Biochemist: The target is large ribosomal subunit protein bL17 from Staphylococcus aureus: MGYRKLGRTSDQRKAMLRDLATSLIISERIETTEARAKEVRSVVEKLITLGKKGDLASRRNAAKTLRNVEILNEDETTQTALQKLFGEIAERYTERQGGYTRILKQGPRRGDGAESVIIELV

The starting nanobody, numbered sequentially along its chain, is: EVQLVESGGGLVQPGGSLRLSCAASGFDLDDFFDIGWVRRAPGKGEELVARIRTFSGSTSYADSVKGRFTISADISKNTAYLQMNSLRVEDTAVYYCARLAIVPRTGGVAFLYWGQGTLVTVSS

Here is the predicted structure of the unmutated complex.
Amino acid sequence: MGYRKLGRTSDQRKAMLRDLATSLIISERIETTEARAKEVRSVVEKLITLGKKGDLASRRNAAKTLRNVEILNEDETTQTALQKLFGEIAERYTERQGGYTRILKQGPRRGDGAESVIIELV
Amino acid sequence: EVQLVESGGGLVQPGGSLRLSCAASGFDLDDFFDIGWVRRAPGKGEELVARIRTFSGSTSYADSVKGRFTISADISKNTAYLQMNSLRVEDTAVYYCARLAIVPRTGGVAFLYWGQGTLVTVSS
């Protein structure tokens, strides 16, 4: 089905946010537009809160948003994005309550002039 | 919808050159995701041969192709390229364009989206 000329559907917006949130959990630093960064910040901070809870219900809830892609490491071990969230990322923020991301303005993007930002895990 | 469409594969003699193209739609190449070329030879796993982060211009290459392959992007055409020079028989593979996420500390790679692949055969 092709893209409609009207605004995005709720499902299309959710898919975009899933991709951005997944990328941020995996890479811990992404560049995007300011508008997208503000939306994904809310999503990723909720994901990290779920990771800190660590129970099965939290994993199921996180899986509704986070794409569970495999990360192939150089030593040929693998981990999934959910394993990273519920493991090393959750452990990193054990003693922090919120504020897991920051947005750094970079100025207008080349081409269309949209405000470019970096969003990263603290 | 995110799509990646590869083209430019074919039959080439050892020592020859090919240029692969990856037309992206559903996202902008300068949007901050890494784009890479991954190859799969018969009986072998996947090898990330090249990647580019178009925002910074940062590139990296597998040791097996350094000095022979060059990845680039044309933002105005939303297209990434792989220039393959001095081709060898062991470069024979299906080449896929992929949208990637990289783990900074380990260099781990996640493949978020793939194209259909284009076959490169290096043979006399």

Structural biologist: Every structure and outcome here is a computed prediction, with no binding measured.

Biochemist: The first variant swaps nanobody Phe55 to His in CDR2 and Ala110 to Ile in CDR3. Phe55 grazes target Glu31 and Ser116, while Ala110 rests against target Ile26 and Ile71. True or false: binding changes very little.

Structural biologist: False; predicted binding deteriorates sharply, so the starting design remains our baseline. No reliable pose emerges. Isoleucine may crowd the hydrophobic patch that alanine fits, but either swap could be responsible.

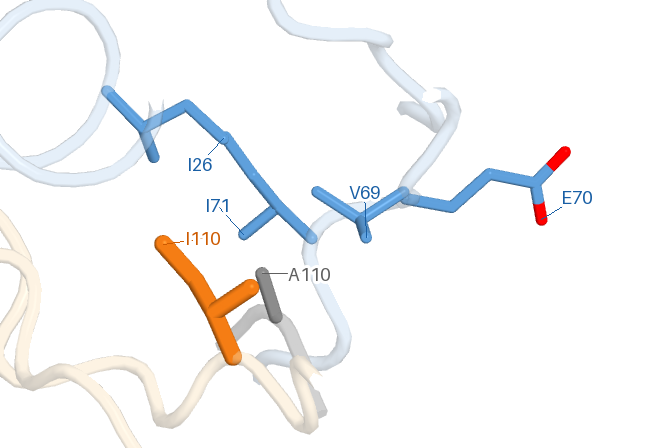
Ala110 to Ile beside target Ile26 and Ile71, with the old side chain gray, the new one orange and target residues blue. Only one of the repeated predictions is pictured each time, with dashes for its possible hydrogen bonds; the description keeps to bonds found in a majority of the models.

Biochemist: Nanobody Leu112 lies against target Val69, and its backbone hydrogen-bonds to target Arg67. With Leu112 to Asp, would binding remain the same?

Structural biologist: No, it is predicted to decrease, and we keep leucine. The pose is uncertain, but a carboxylate probably makes a poor neighbour for valine's hydrocarbon side chain.

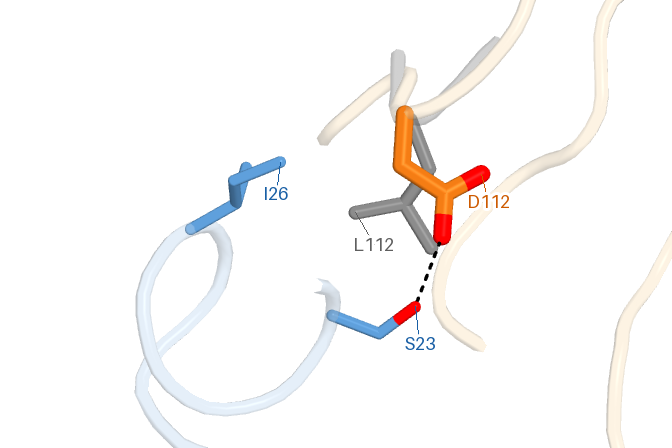
Leu112 to Asp near target Ser23 and Ile26, with the old binder overlaid on the new pose.

Biochemist: In CDR1, Phe32 contacts target Glu31 and Thr32. Summarise the consequence of Phe32 to Lys.

Structural biologist: Reduced predicted binding, so the baseline stands. Lysine forms a salt bridge with target Glu31, but nanobody Asp31 and Arg99 lose theirs to target Arg36 and Asp19, respectively, and nanobody Phe33 leaves target Leu20. Those losses may outweigh the new charge pair.

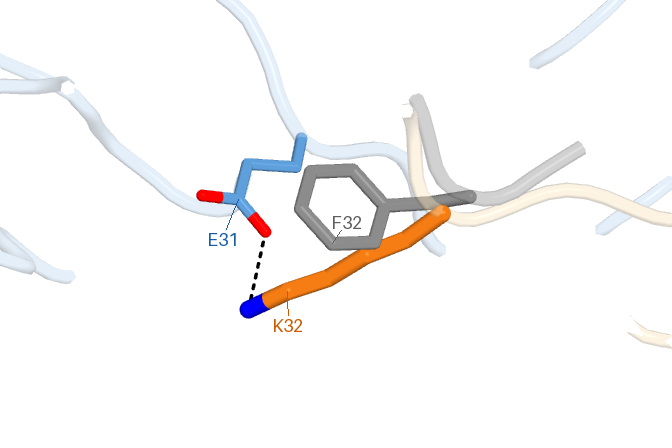
Phe32 to Lys beside target Glu31, with the old binder overlaid on the new pose.

Biochemist: Next come Pro104 to Asn and Val109 to Tyr in CDR3. The proline touches target Ser27, and the valine shares a backbone hydrogen bond with target Leu72. True or false: binding changes very little.

Structural biologist: True, as modelled, and neither swap is kept. Asparagine hydrogen-bonds to the backbone of target Ser27, while tyrosine preserves the bond to target Leu72. A contact between backbones plausibly tolerates a different side chain.

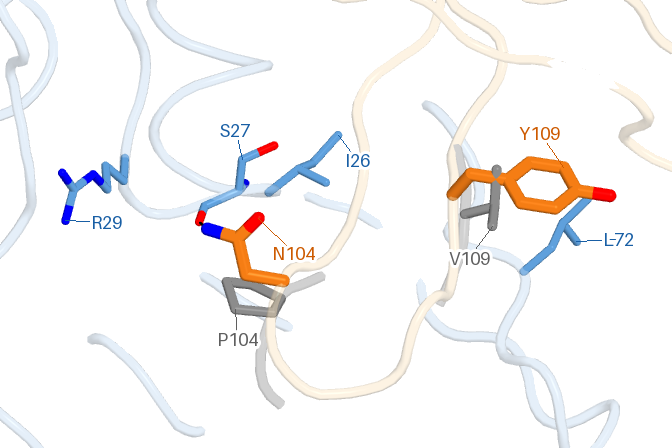
Pro104 to Asn and Val109 to Tyr, with target Ile26, Ser27, Arg29 and Leu72.

Biochemist: Nanobody Tyr113 lies against target Asp19 and Arg67, hydrogen-bonding to both. If Tyr113 to Glu were the only difference, would binding remain the same?

Structural biologist: Yes, it is expected to stay about level, and we retain tyrosine. Glutamate forms a salt bridge with target Arg67 but sits near the negative target Asp19, so attraction and repulsion may cancel.

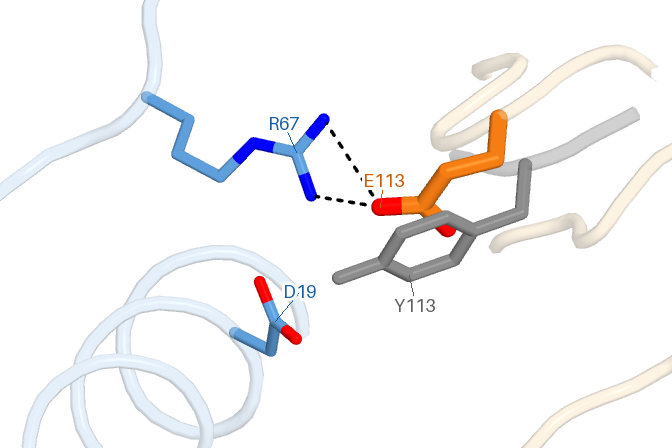
Tyr113 to Glu beside target Asp19 and Arg67.

Biochemist: Summarise the effect of Phe32 to Lys together with Phe33 to His. The first ring meets target Glu31 and Thr32, the second target Leu20.

Structural biologist: Essentially unaltered predicted binding, leaving the baseline in place. Lysine touches target Glu31 and the like-charged target Arg109, while histidine finds no steady partner. Nanobody Phe55 gains a backbone hydrogen bond to target Arg110, but the contacts don't clearly explain why this pair fares better than lysine alone.

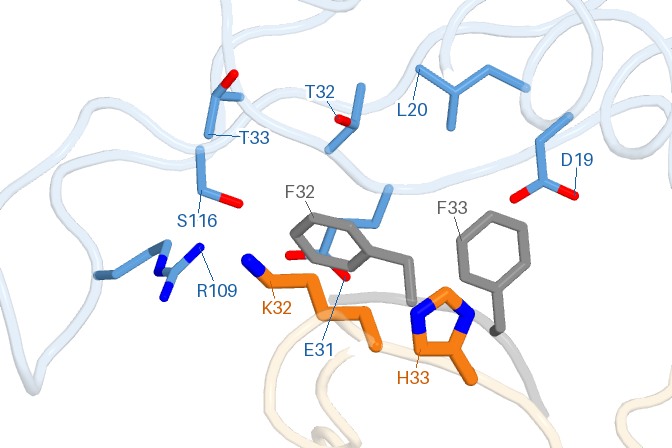
Phe32 to Lys and Phe33 to His, with target Leu20, Glu31, Thr32 and Arg109.

Biochemist: Now take Phe32 to Ile, again beside target Glu31 and Thr32, with Val103 to Ile, where valine contacts target Ile71. True or false: binding hardly changes.

Structural biologist: False; computed binding falls steeply, and both swaps are dropped. Without a dependable pose, the cause is unclear. Both positions stay hydrophobic, so shape may be the problem at either one.

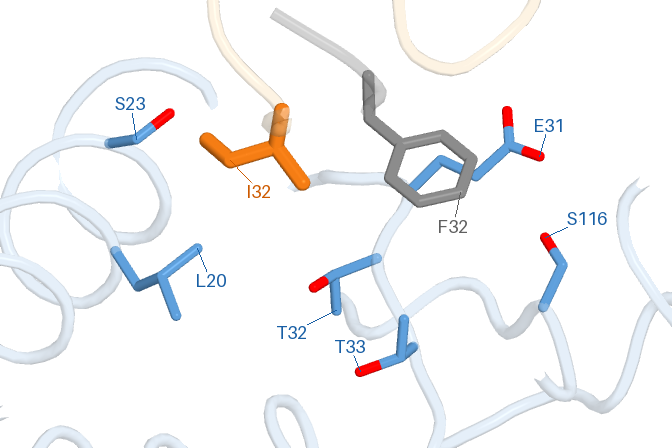
Phe32 to Ile among target Leu20, Glu31, Thr32 and Thr33.

Biochemist: In CDR3, Ile102 makes a backbone hydrogen bond to target Ser27. Would binding remain the same with Ile102 to Ser?

Structural biologist: No, it is predicted to weaken, so isoleucine stays. No trustworthy pose is found. Serine could make the same backbone bond, which suggests that isoleucine's side chain helps in another way, perhaps by supporting the loop.

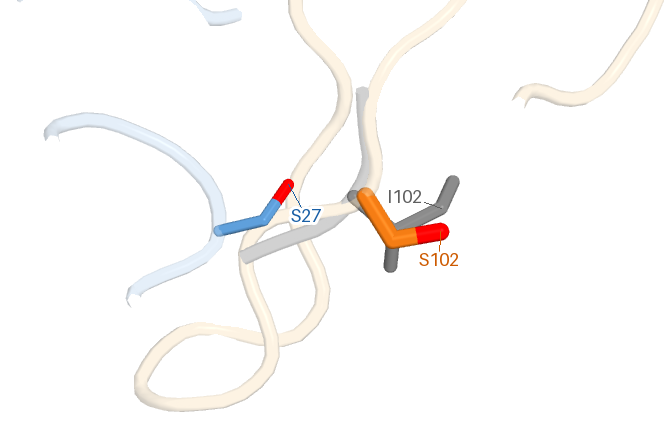
Ile102 to Ser beside target Ser27.

Biochemist: Further along that loop, Thr106 hydrogen-bonds to target Asn73. Sum up Thr106 to Tyr.

Structural biologist: Greatly reduced predicted binding, and we keep threonine. The complex has no convincing arrangement. Tyrosine also has a hydroxyl, but carries it much farther out on a bulky ring, probably beyond where this hydrogen bond needs it.

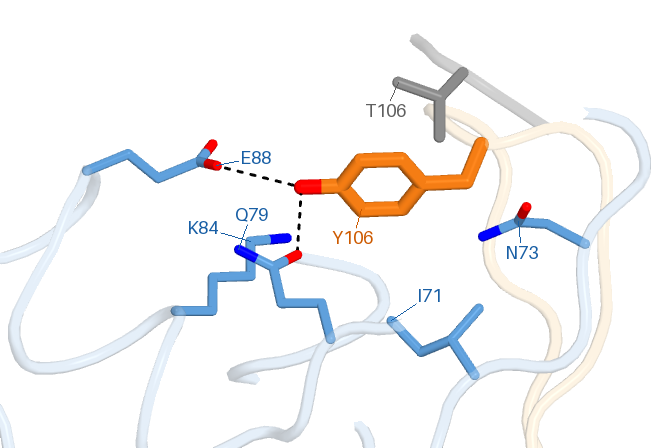
Thr106 to Tyr near target Ile71, Asn73, Lys84 and Glu88.

Biochemist: Phe32 to Gly removes the ring that meets target Glu31 and Thr32. True or false: binding changes very little.

Structural biologist: False; predicted binding improves, and this variant becomes the baseline. Glycine only brushes target Leu20 and Glu31, while nanobody Phe33 gains contact with target Asp19. Glycine's flexibility may let CDR1 seat that neighbouring ring better.

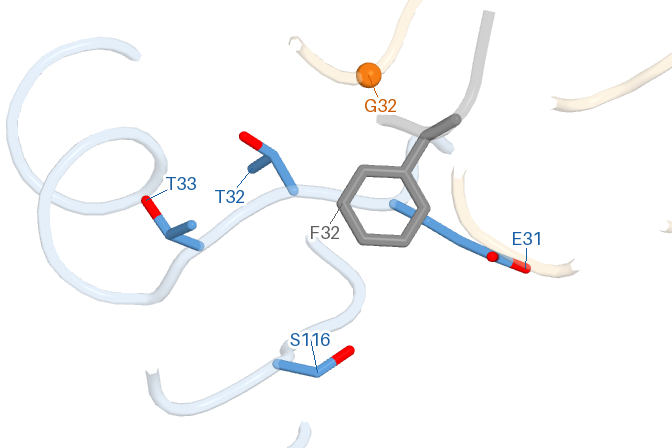
Phe32 to Gly, with target Glu31, Thr32, Thr33 and Ser116.

Biochemist: Given that glycine's faint contact with target Leu20 and Glu31, would binding remain the same after Gly32 to Tyr?

Structural biologist: Yes, roughly, in the prediction, and glycine carries forward. Tyrosine lies across target Glu31, Thr32, Thr33 and Arg109, hydrogen-bonding to the last, but nanobody Asp31 loses its salt bridge to target Arg36. Smallness therefore isn't essential here: the hydroxyl, which phenylalanine lacks, may repay the cost of accommodating a ring.

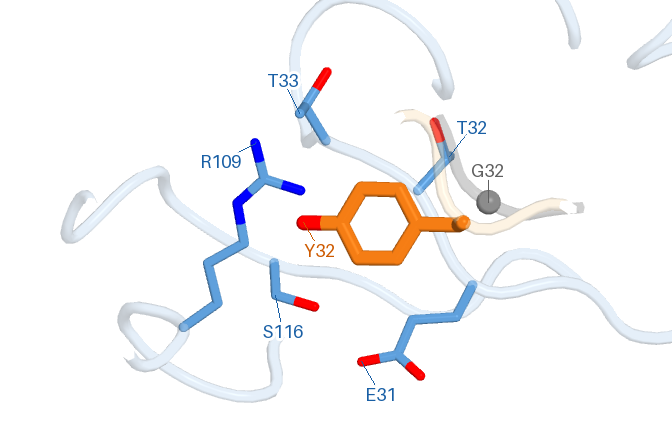
Gly32 to Tyr beside target Glu31, Thr32, Thr33 and Arg109.

Biochemist: Summarise the consequence of Ala110 to Trp, where alanine sits against target Ile26 and Ile71.

Structural biologist: Much weaker predicted binding, so alanine stays. There is no reliable pose to inspect, but a space suited to a methyl group probably cannot hold an indole ring, however hydrophobic its surroundings.

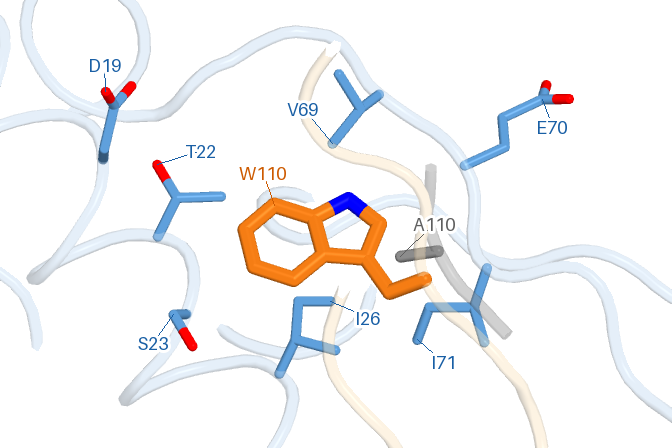
Ala110 to Trp among target Ser23, Ile26, Val69 and Ile71.

Biochemist: Consider Gly32 to Arg with Ala110 to Tyr. The glycine skims target Leu20 and Glu31, and the alanine contacts target Ile26 and Ile71. True or false: binding barely moves.

Structural biologist: False; modelled binding deteriorates severely, and neither is adopted. The pose is unresolved. Crowding at nanobody position 110 would fit the other variants with large residues there, although the arginine may contribute too.

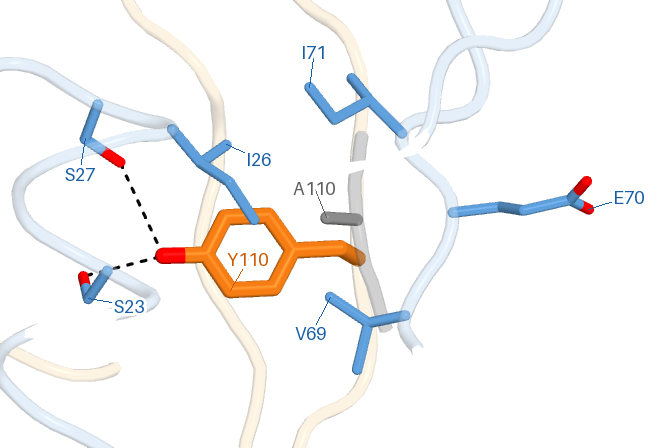
Ala110 to Tyr near target Ile26, Ser27, Val69 and Ile71.

Biochemist: Neither Leu29 in CDR1 nor Leu100 in CDR3 touches the target consistently. With Leu29 to Phe and Leu100 to Val, would binding remain the same?

Structural biologist: No, it is predicted to increase, and both join the baseline. Neither new residue makes steady target contact, yet nanobody Asp30 now touches target Arg109, nanobody Asp31 gains a backbone hydrogen bond to target Thr32, and nanobody Phe33 reaches target Met16. The swaps may reposition CDR1 indirectly, though their contributions can't be separated.

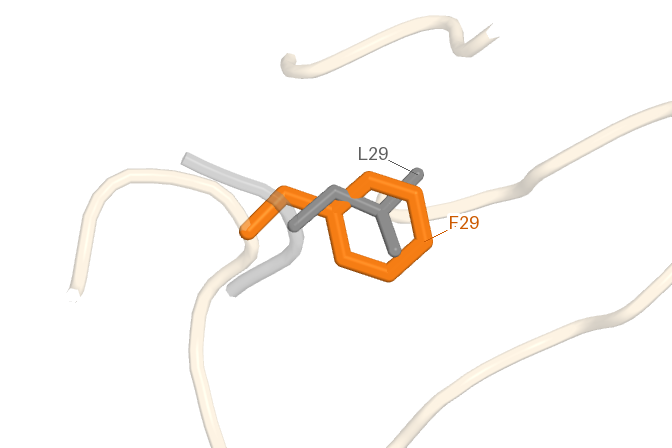
Leu29 to Phe, with no target residue near enough to be drawn.

Biochemist: Nanobody Val103 leans on target Ile71. Sum up Val103 to Ala.

Structural biologist: Slightly enhanced predicted binding, and the swap is kept. Alanine just grazes target Ile26, Ile71 and Lys84. Nanobody Thr106 recovers the hydrogen bond to target Asn73 seen at the start, while nanobody Ile102 loses its backbone bond to target Ser27. A smaller side chain may let CDR3 settle a little differently.

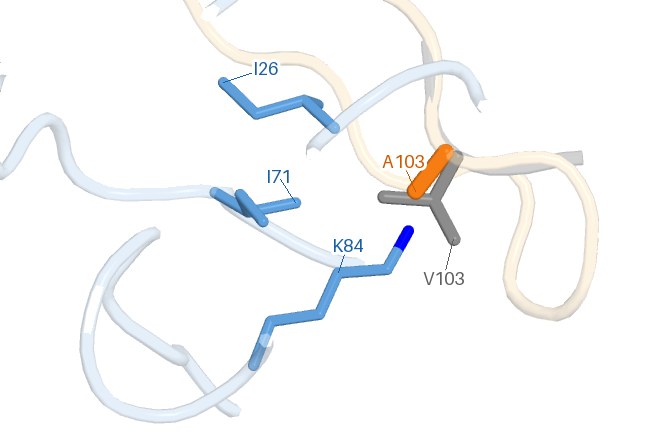
Val103 to Ala beside target Ile26, Ile71 and Lys84.

Biochemist: Which design comes out best overall?

Structural biologist: The one carrying Leu29 to Phe, Phe32 to Gly, Leu100 to Val and Val103 to Ala. Its interface is confidently modelled, and its predicted binding is far better than the starting design's.

Its sequence is: EVQLVESGGGLVQPGGSLRLSCAASGFDFDDGFDIGWVRRAPGKGEELVARIRTFSGSTSYADSVKGRFTISADISKNTAYLQMNSLRVEDTAVYYCARVAIAPRTGGVAFLYWGQGTLVTVSS

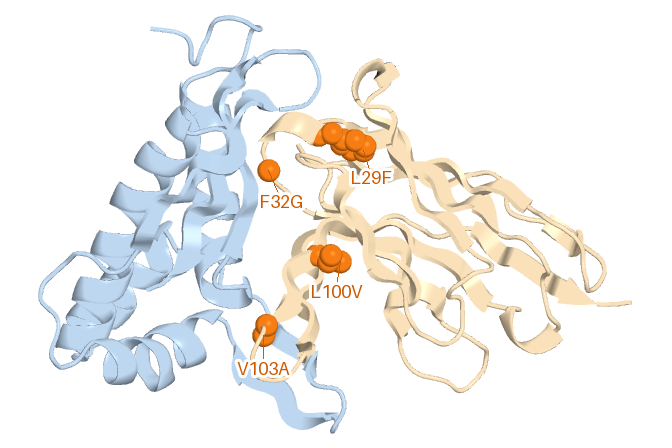
The whole final complex, with the target pale blue, the nanobody pale orange and side chains that differ from the start as orange spheres.

Biochemist: What does this target want from a binder?

Structural biologist: The predictions favor an acidic CDR1, whose Asp28, Asp30 and Asp31 form salt bridges among target Arg8, Arg36 and Arg109, alongside an aromatic Phe33 covering target Met16, Asp19 and Leu20. In CDR2, Arg53 and Ser56 supply polar partners for target Glu31, and the nanobody's Phe55 ring lies over the adjacent strands.

In CDR3, they favor positive Arg99 and Arg105 opposite target Asp19 and Glu88, with nanobody Tyr113 also bonding to that aspartate. Small side chains at nanobody positions 101, 103 and 110 suit the patch around target Ile26 and Ile71. The short, polar nanobody Thr106 suits target Asn73, and nanobody position 109 pairs with target Leu72 through its backbone.

On the nanobody, the predictions argue against bulk at 110, tyrosine at 106, serine at 102 and aspartate at 112. At 32, they prefer glycine or tyrosine to phenylalanine or lysine. They also favor Phe29 and Val100 together, so residues without steady target contacts deserve attention too.